# Mutating a minibinder against a plant Smr domain-containing protein

The target was an Smr domain-containing protein from Mesangiospermae, or possibly one domain of it.

Target sequence: MSCIFDSLILLVGMLMERCTWQARQAYLIGNKALAKELSIKGQAYNSQMKAAHEKAREAIYRQRNPGSLQRGSDRLIDLHGLHVSEAIHILKVELGSLRGMARASGERMQVMVCVGTGHHTKGSRTARLPIAVEQFLLDEGLHYTQPQPGLLRVAVY

Starting binder sequence: NNRTPVERAFAKMMKQLLRELRAGGALTADDAARLIRMVDAGEIRTARDAFDAISEAGPGNMQLIVEVTVSFAKRFMTDPDYRRRVLQ

Backbone model:
Amino acid sequence: MSCIFDSLILLVGMLMERCTWQARQAYLIGNKALAKELSIKGQAYNSQMKAAHEKAREAIYRQRNPGSLQRGSDRLIDLHGLHVSEAIHILKVELGSLRGMARASGERMQVMVCVGTGHHTKGSRTARLPIAVEQFLLDEGLHYTQPQPGLLRVAVY
Amino acid sequence: NNRTPVERAFAKMMKQLLRELRAGGALTADDAARLIRMVDAGEIRTARDAFDAISEAGPGNMQLIVEVTVSFAKRFMTDPDYRRRVLQ
Repeated sequence: MSCIFDSLILLVGMLMERCTWQARQAYLIGNKALAKELSIKGQAYNSQMKAAHEKAREAIYRQRNPGSLQRGSDRLIDLHGLHVSEAIHILKVELGSLRGMARASGERMQVMVCVGTGHHTKGSRTARLPIAVEQFLLDEGLHYTQPQPGLLRVAVY
Repeated sequence: NNRTPVERAFAKMMKQLLRELRAGGALTADDAARLIRMVDAGEIRTARDAFDAISEAGPGNMQLIVEVTVSFAKRFMTDPDYRRRVLQ
């Protein structure tokens, strides 16, 4: 399913680039009103596509992680099988939300992050996810432990 | 005949987009039908193939083509009931 979305996003991108080229041609021949109109519309379409892709990515995450925004107990963020960029985006959103709640309540919180064990073959995207998530946590200065392979316990405060 | 599930899904998605482009006035009925036949014949298999075919068919309608395609893409990606109907 994700690769069909990628194809659709790529197609839209190429069509929008052709429109940008046409806007440039309109500008060069002196039709500045048309060039501006096309440019404004292109920027709006780009924003709409980004929003739609993010919404679709979030829906996939929600399907895998029902109740992930539940307060008060061990929460699980299940990222296994996602592309690295998708997983990191979800982490930023979810950990940012949890940090806000922890600071508002004055309570430390913990969340479980499932990254899976990955494949050990070179070049596999699933093999890269655990490494990328741990690197992200280190870069953000977040404390974590690994109670079992493929599962991280992250302290949020 | 030898299509994977992903290739069949791409073909169904693309044919629905082409129908939307026709309905929206971005492609003529003849152009839409021809491109749909190209999808069925396996001549449009990638986003690049689709871009090339659509751009050739409607070079003067690129703004409307983008408008219809963005609208379709938003709905296809964010509406699971619509997506299911397109892919059935």

All structures and binding effects described here were computed with a model rather than measured.

1. With Asn2 to His, Gln63 to Pro and Ala73 to Thr, the binder was predicted to bind about as well as the starting design, which remained the reference. Binder position 2, in a loop, had no lasting contact with the target in either form. In the binder's fourth helix, proline at 63 rested against target Leu38 as glutamine had. Threonine at 73 kept alanine's contacts with target Leu8 and Met49 and added Val12. Other contacts came and went with no clear net effect.

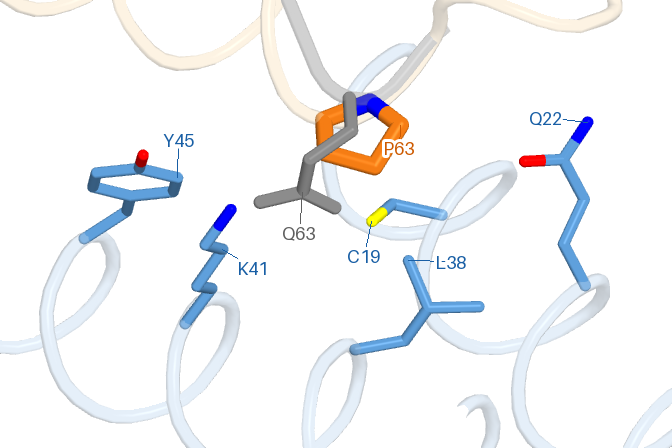
Binder Gln63 to Pro, with the old side chain in gray, the new one in orange, and target Cys19, Gln22, Leu38, Lys41 and Tyr45 in blue. These views use one predicted model apiece and draw its polar contacts as dashes; only those that persist from model to model count as bonds in the text.

2. The expected effect on affinity of Ala73 to Thr alone was essentially none. The larger, branched side chain again reached target Val12 as well as Leu8 and Met49. Elsewhere, binder Met77 gained target Ala56, while binder Met14 lost target Leu11. This hydrophobic patch seemed to have room for threonine without rewarding it, and the reference stayed the same.

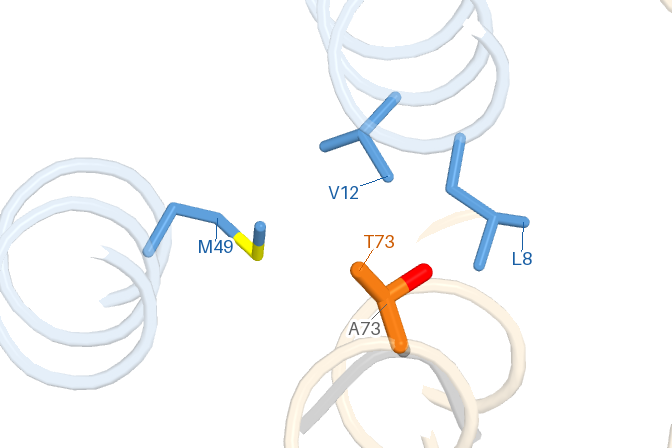
Binder Ala73 to Thr, beside target Leu8, Val12 and Met49.

3. Here is what Gln63 to Ala did to this binder: it left predicted affinity about unchanged. Glutamine had leaned on target Leu38, whereas the short alanine only grazed Leu38 and Cys19. Removing most of the side chain at no evident cost suggested that glutamine had contributed little. The mutation was not kept.

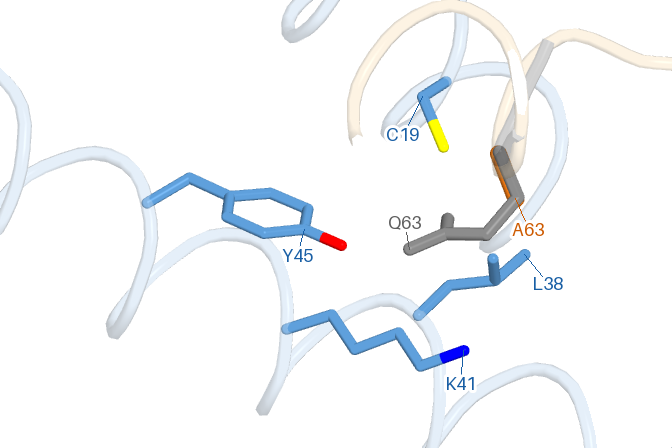
Binder Gln63 to Ala, with target Cys19, Leu38, Lys41 and Tyr45.

4. The Glu67 to Tyr mutant brought no real gain or loss in modelled binding. Glutamate, on the binder's fourth helix, had hardly reached target Tyr45, and the new tyrosine settled against it. Aromatic rings often pair well, but this added contact did not improve on the reference, so glutamate stayed.

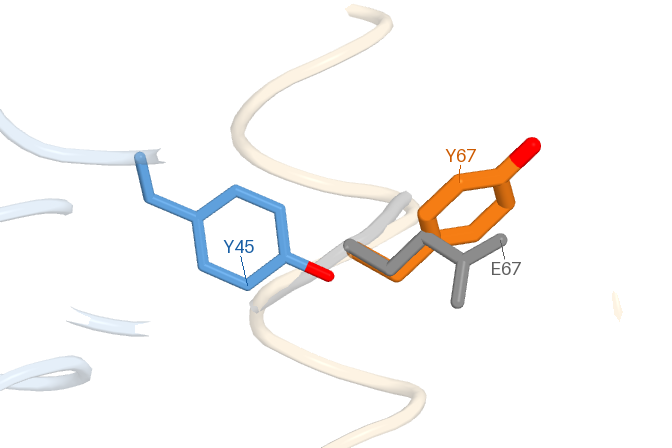
Binder Glu67 to Tyr, next to target Tyr45.

5. The computed effect of Met14 to Ile, Gln63 to Leu and Lys74 to Val on binding was favorable, and this mutant became the reference. Where binder Gln63 had met only target Leu38, leucine also lay against Cys19, Glu37 and Lys41. Even charged residues have carbon stems that a leucine can cover. Binder Val74 replaced lysine's hydrogen bond to target Gln48 with simple packing and stayed against Ala52, while Ile14, in the binder's first helix, largely withdrew from target Leu11. Leucine's broader reach was a plausible source of the gain, though no mutant tested it alone.

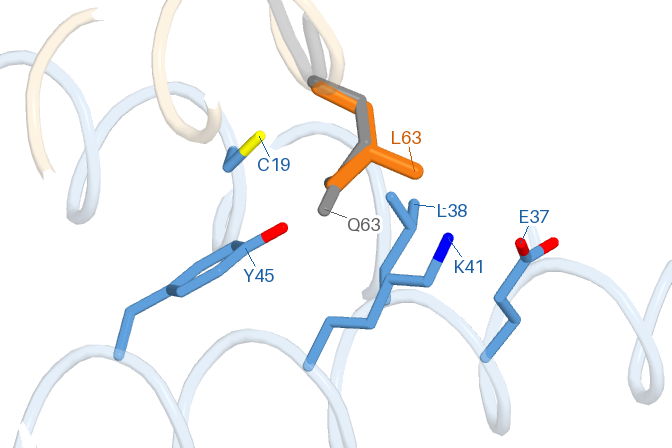
Binder Gln63 to Leu, among target Cys19, Glu37, Leu38, Lys41 and Tyr45.

6. With Phe10 to Ser, Phe72 to Leu and Met77 to Thr, the interface was predicted to bind worse, and the reference stood. Binder Phe10 had rested on target Ser7, which serine only brushed. Leucine at binder position 72 lost the ring's contact with target Leu8. Binder Met77 had nestled among target Phe5, Ile9, Met49, Ala52 and His53, but threonine met only Ala56. Each mutation shrank a hydrophobic side chain, so lost packing was the likely cause, although the cost could not be divided among them.

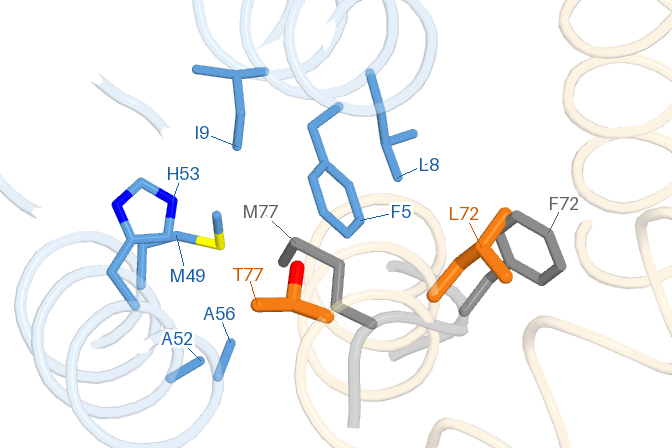
Binder Met77 to Thr and Phe72 to Leu, with target Phe5, Leu8, Ile9, Met49, Ala52, His53 and Ala56.

7. The expected effect on affinity of Phe76 to Arg with Met77 to Gln was detrimental, and neither was kept. Late in the binder's fourth helix, Phe76 had covered target Ile4, Phe5 and Leu8, of which arginine retained only Leu8. Binder Gln77 touched target Phe5 and Ala56 but gave up methionine's other partners. Both replacements were long and polar, which suggested that this largely greasy patch needed hydrophobic character as well as reach.

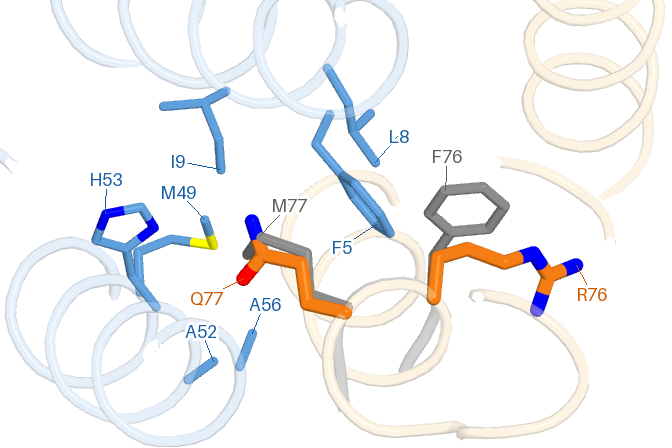
Binder Met77 to Gln and Phe76 to Arg, with target Phe5, Leu8, Ile9, Met49, Ala52, His53 and Ala56.

8. What Ile14 to Phe did was leave predicted affinity roughly where it was. The ring reached from the binder's first helix to target Leu11, which isoleucine had only skimmed. Restoring that contact appeared to matter little, perhaps because the binder's third helix already lay against the same residue. The reference kept Ile14.

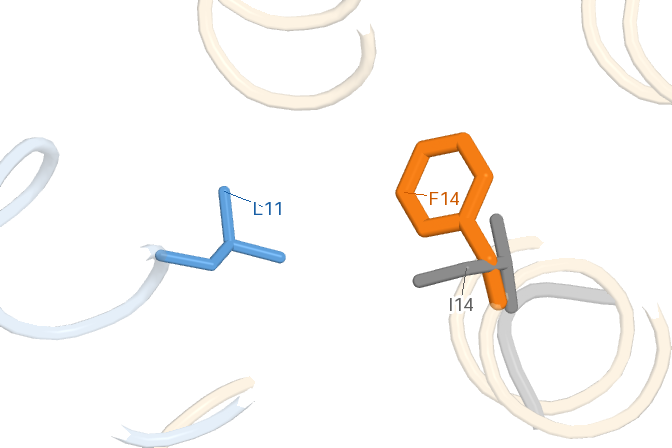
Binder Ile14 to Phe, near target Leu11.

9. The mutant combining Leu64 to Pro and Ala73 to Thr was a keeper: it was predicted to bind better and became the reference. Binder Thr73 again added target Val12, while position 64 made no lasting target contact before or after. Nearby, the backbone hydrogen bond from binder Pro59 to target Gln22 gave way to bonds from binder Gly60 and Met62, and binder Val66 lost target Met16. Proline restricts the backbone and often suits a helix's first turn, so it may have reset the start of the fourth helix. Thr73 alone had been neutral, but on an earlier reference, so either mutation or both could have helped.

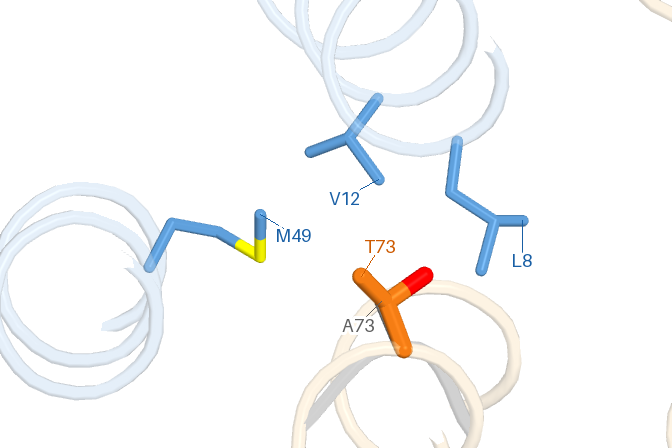
Binder Ala73 to Thr, with target Leu8, Val12 and Met49.

10. The effect of Val66 to Leu on modelled binding was favorable, and it was carried into the new reference. Valine, on the binder's fourth helix, had been touching target Leu15 and Tyr45. Leucine kept those and extended to Met16 and Cys19, while binder Thr69 picked up target Leu11. Here the gain belonged to a single mutation. The longer side chain probably filled the hydrophobic space between the target's helices more fully, and leucine also favors helices more than valine does.

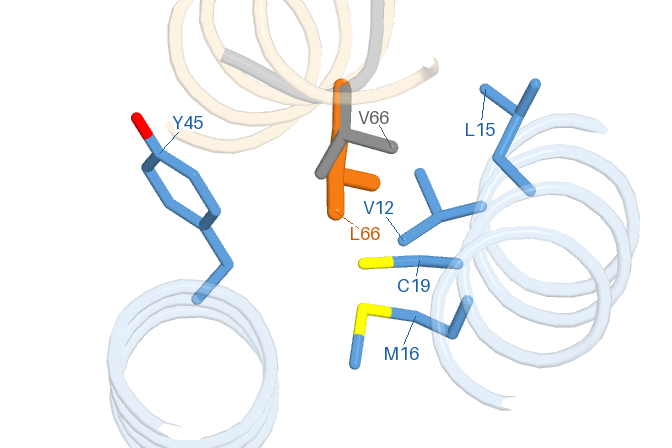
Binder Val66 to Leu, among target Val12, Leu15, Met16, Cys19 and Tyr45.

11. With Leu66 to Phe and Val74 to Thr, the interface was predicted to bind far worse, and both were discarded. Binder Phe66 touched the same target residues as leucine, and Thr74 added a hydrogen bond to target Gln48. However, binder Ala50, Met62 and Met77 lost target Leu11, Cys19 and Ala52, respectively. A ring too bulky for its space might have disturbed packing across the interface, though a cost from threonine could not be excluded.

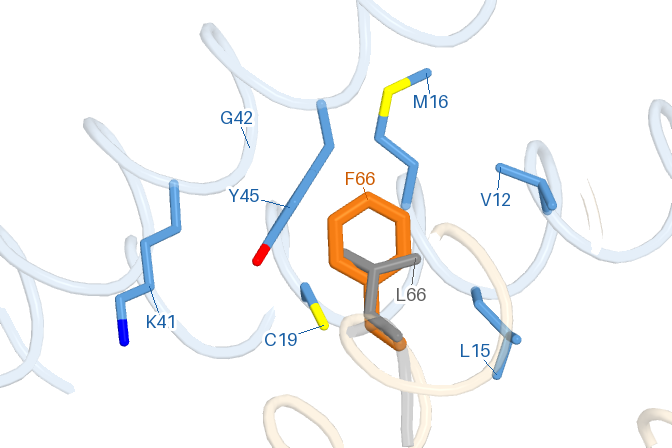
Binder Leu66 to Phe, with target Val12, Leu15, Met16, Cys19, Lys41, Gly42 and Tyr45.

12. The expected effect on affinity of Met13 to Ala, Leu63 to Pro and Val70 to Pro was severely detrimental, so the reference held. Alanine at binder position 13 let go of target Ile4 and Leu8. Binder Pro63 lost leucine's hold on target Glu37, Leu38 and Lys41, and binder Pro70 exchanged target Met49 for Val12. The whole binder shifted, and its Leu66 and Glu67 came away from target Tyr45. Proline cannot donate a backbone hydrogen bond, so placing it mid-helix at 70 may have compounded the lost packing.

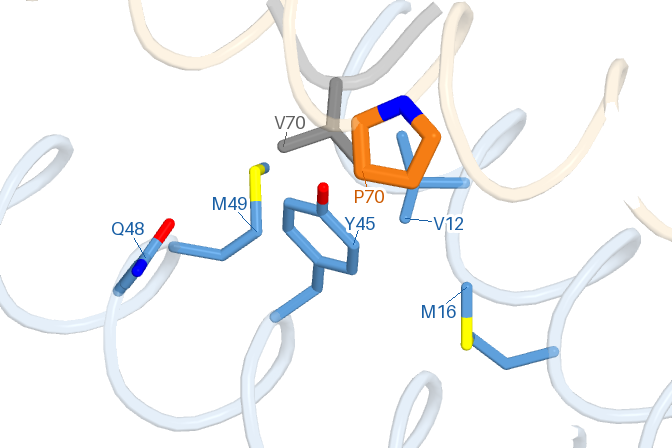
Binder Val70 to Pro, with target Val12, Met16, Tyr45, Gln48 and Met49.

13. Here is what Ala50 to Tyr, Asn61 to Tyr and Glu67 to Trp did together: they sharply lowered predicted affinity, and none was kept. Tyr50, in the binder's third helix, still met target Leu11, and binder Trp67 still met target Tyr45. Tyr61, in a binder loop, settled on target Leu34, which asparagine had only grazed. Binder Met62 lost target Cys19, and binder Met77 traded target Ala52 for Ala56. Crowding by the large rings was possible, but these modest contact changes did not explain so large a drop.

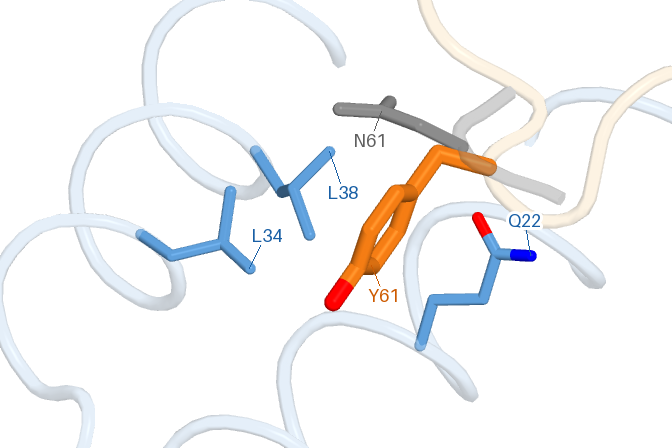
Binder Asn61 to Tyr, near target Gln22, Leu34 and Leu38.

14. The mutant with Ile36 to Ala, Ser55 to Glu and Leu63 to Pro was one to drop, with weaker computed binding. Position 36, in the binder's second helix, stayed off the interface, while binder Glu55 formed a salt bridge with target Arg18. Binder Pro63 touched target Cys19 and Leu38 but lost Glu37 and Lys41, and the backbone hydrogen bonds to target Gln22 disappeared. Proline had been tolerated in place of glutamine in the first mutant, so any cost here may have come from losing leucine or from sitting beside binder Pro64.

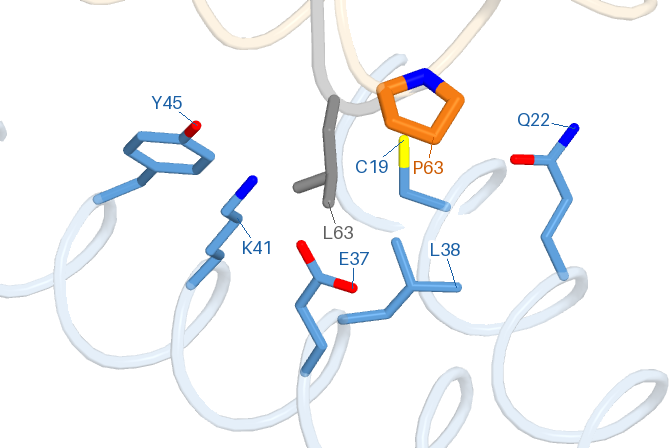
Binder Leu63 to Pro, with target Cys19, Gln22, Glu37, Leu38, Lys41 and Tyr45.

15. The predicted effect of Met13 to Ala and Val70 to Pro on binding was detrimental, and the reference was retained. Binder Ala13 again lost target Ile4 and Leu8. Binder Pro70 kept valine's partners, target Tyr45 and Met49, but its helix neighbors Glu67 and Thr69 lost target Tyr45 and Leu11, respectively, hinting at a distorted helix. The drop was smaller than in mutant 12, which differed only by also carrying Leu63 to Pro, further supporting leucine at 63.

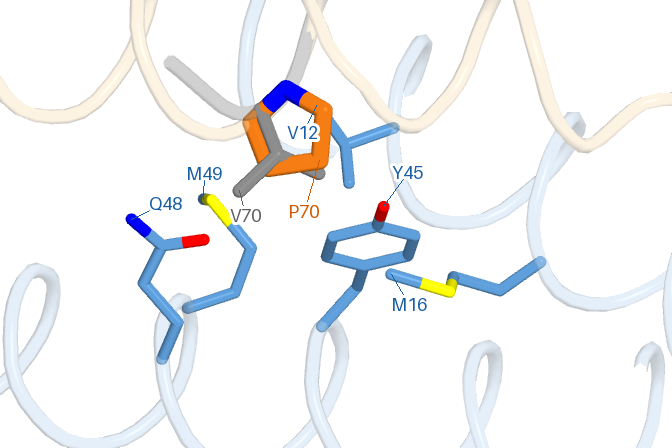
Binder Val70 to Pro, beside target Val12, Met16, Tyr45, Gln48 and Met49.

16. For the Gly60 to Arg mutant, the interface was predicted to bind much as before. This binder loop residue hydrogen-bonded to target Gln22 through its backbone, which arginine could supply just as glycine had. The long, charged side chain found no partner of its own on the target, and the reference kept glycine.

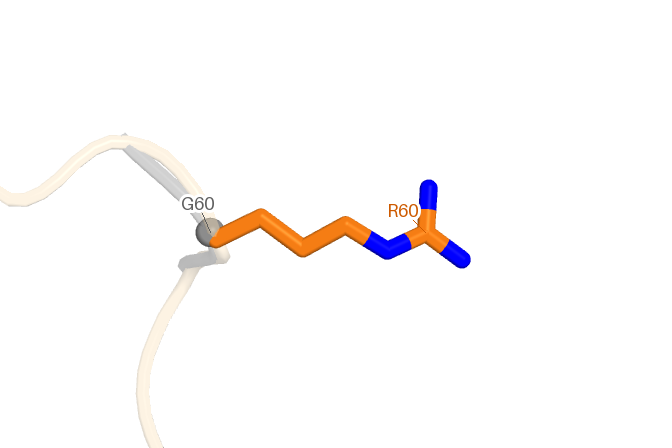
Binder Gly60 to Arg, with no target residue near enough to be drawn.

17. The expected effect on affinity of Ser55 to Asp, Gly60 to Asp and Asp81 to Arg was detrimental, and the mutant was set aside. Binder Asp55 made a salt bridge to target Arg18, which serine had scarcely touched. Binder Asp60 preserved the backbone bond to target Gln22, and position 81, in the binder's fifth helix, remained out of contact. Meanwhile, binder Met62 lost target Cys19 and binder Leu66 lost target Leu15. Exposed salt bridges compete with water, and this one may have been worth less than the lost packing.

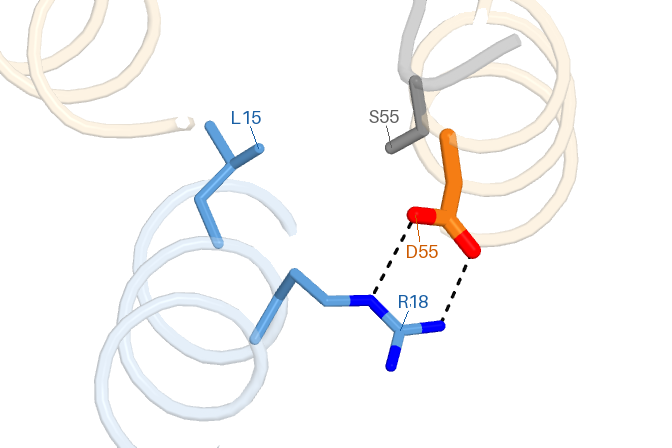
Binder Ser55 to Asp, with target Leu15 and Arg18.

18. What Phe10 to Leu and Ile65 to Val did to this binder was lower its predicted affinity, so neither was adopted. Binder Leu10 only skimmed target Ile4 and Ser7, whereas phenylalanine had rested against Ser7. Binder Val65 still reached target Leu15, but binder Ala50 and Met62 lost target Leu11 and Cys19, respectively. The smaller side chains may have loosened the interface or the packing among the binder's own helices.

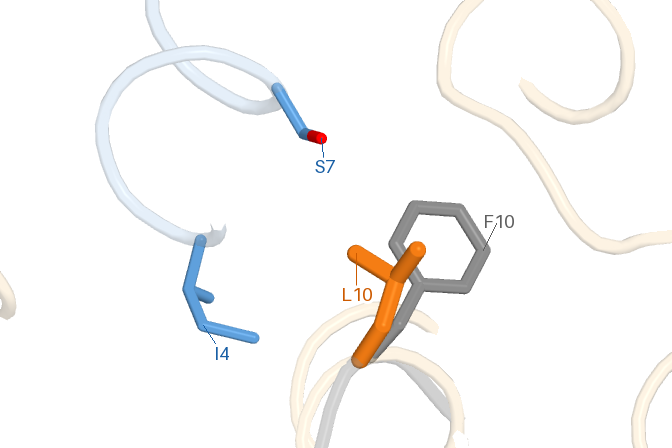
Binder Phe10 to Leu, with the old binder laid onto the new pose, beside target Ile4 and Ser7.

The best design overall was mutant 10, which had a confidently modelled interface and was predicted to bind far better than the start. It carried Met14 to Ile, Gln63 to Leu, Leu64 to Pro, Val66 to Leu, Ala73 to Thr and Lys74 to Val.

Final binder sequence: NNRTPVERAFAKMIKQLLRELRAGGALTADDAARLIRMVDAGEIRTARDAFDAISEAGPGNMLPILEVTVSFTVRFMTDPDYRRRVLQ

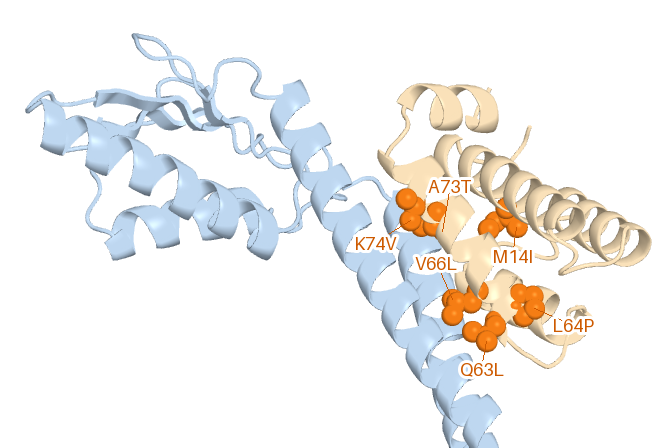
The whole final complex, with the target in pale blue, the binder in pale orange and the side chains that differ from the start as orange spheres.

Against this target, the predictions favored a closely fitted hydrophobic face along the binder's fourth helix. Leucine at 66, against target Leu15, Met16, Cys19 and Tyr45, had the clearest support, followed by leucine at 63, against target Glu37, Leu38 and Lys41. They also favored keeping the binder's large nonpolar Phe10, Met13, Phe72, Phe76 and Met77 over the target stretch from Ile4 to Ile9, although these were only changed in combinations. At the other end of the interface, the best design offered backbone hydrogen bonds from positions 60 and 62 to target Gln22. Binder Ile14, Pro64, Thr73 and Val74 arrived in favorable groups, with no individual benefit established.

The predictions disfavored combinations that shrank the binder's hydrophobic anchors or made them polar, put proline at 70 or in place of Leu63, or added aromatic bulk at 66 or at 50, 61 and 67 together. A salt bridge from binder position 55 to target Arg18 did not rescue either mutant that had it. What the predictions favored most was an unbroken helix with nonpolar side chains sized to the space available.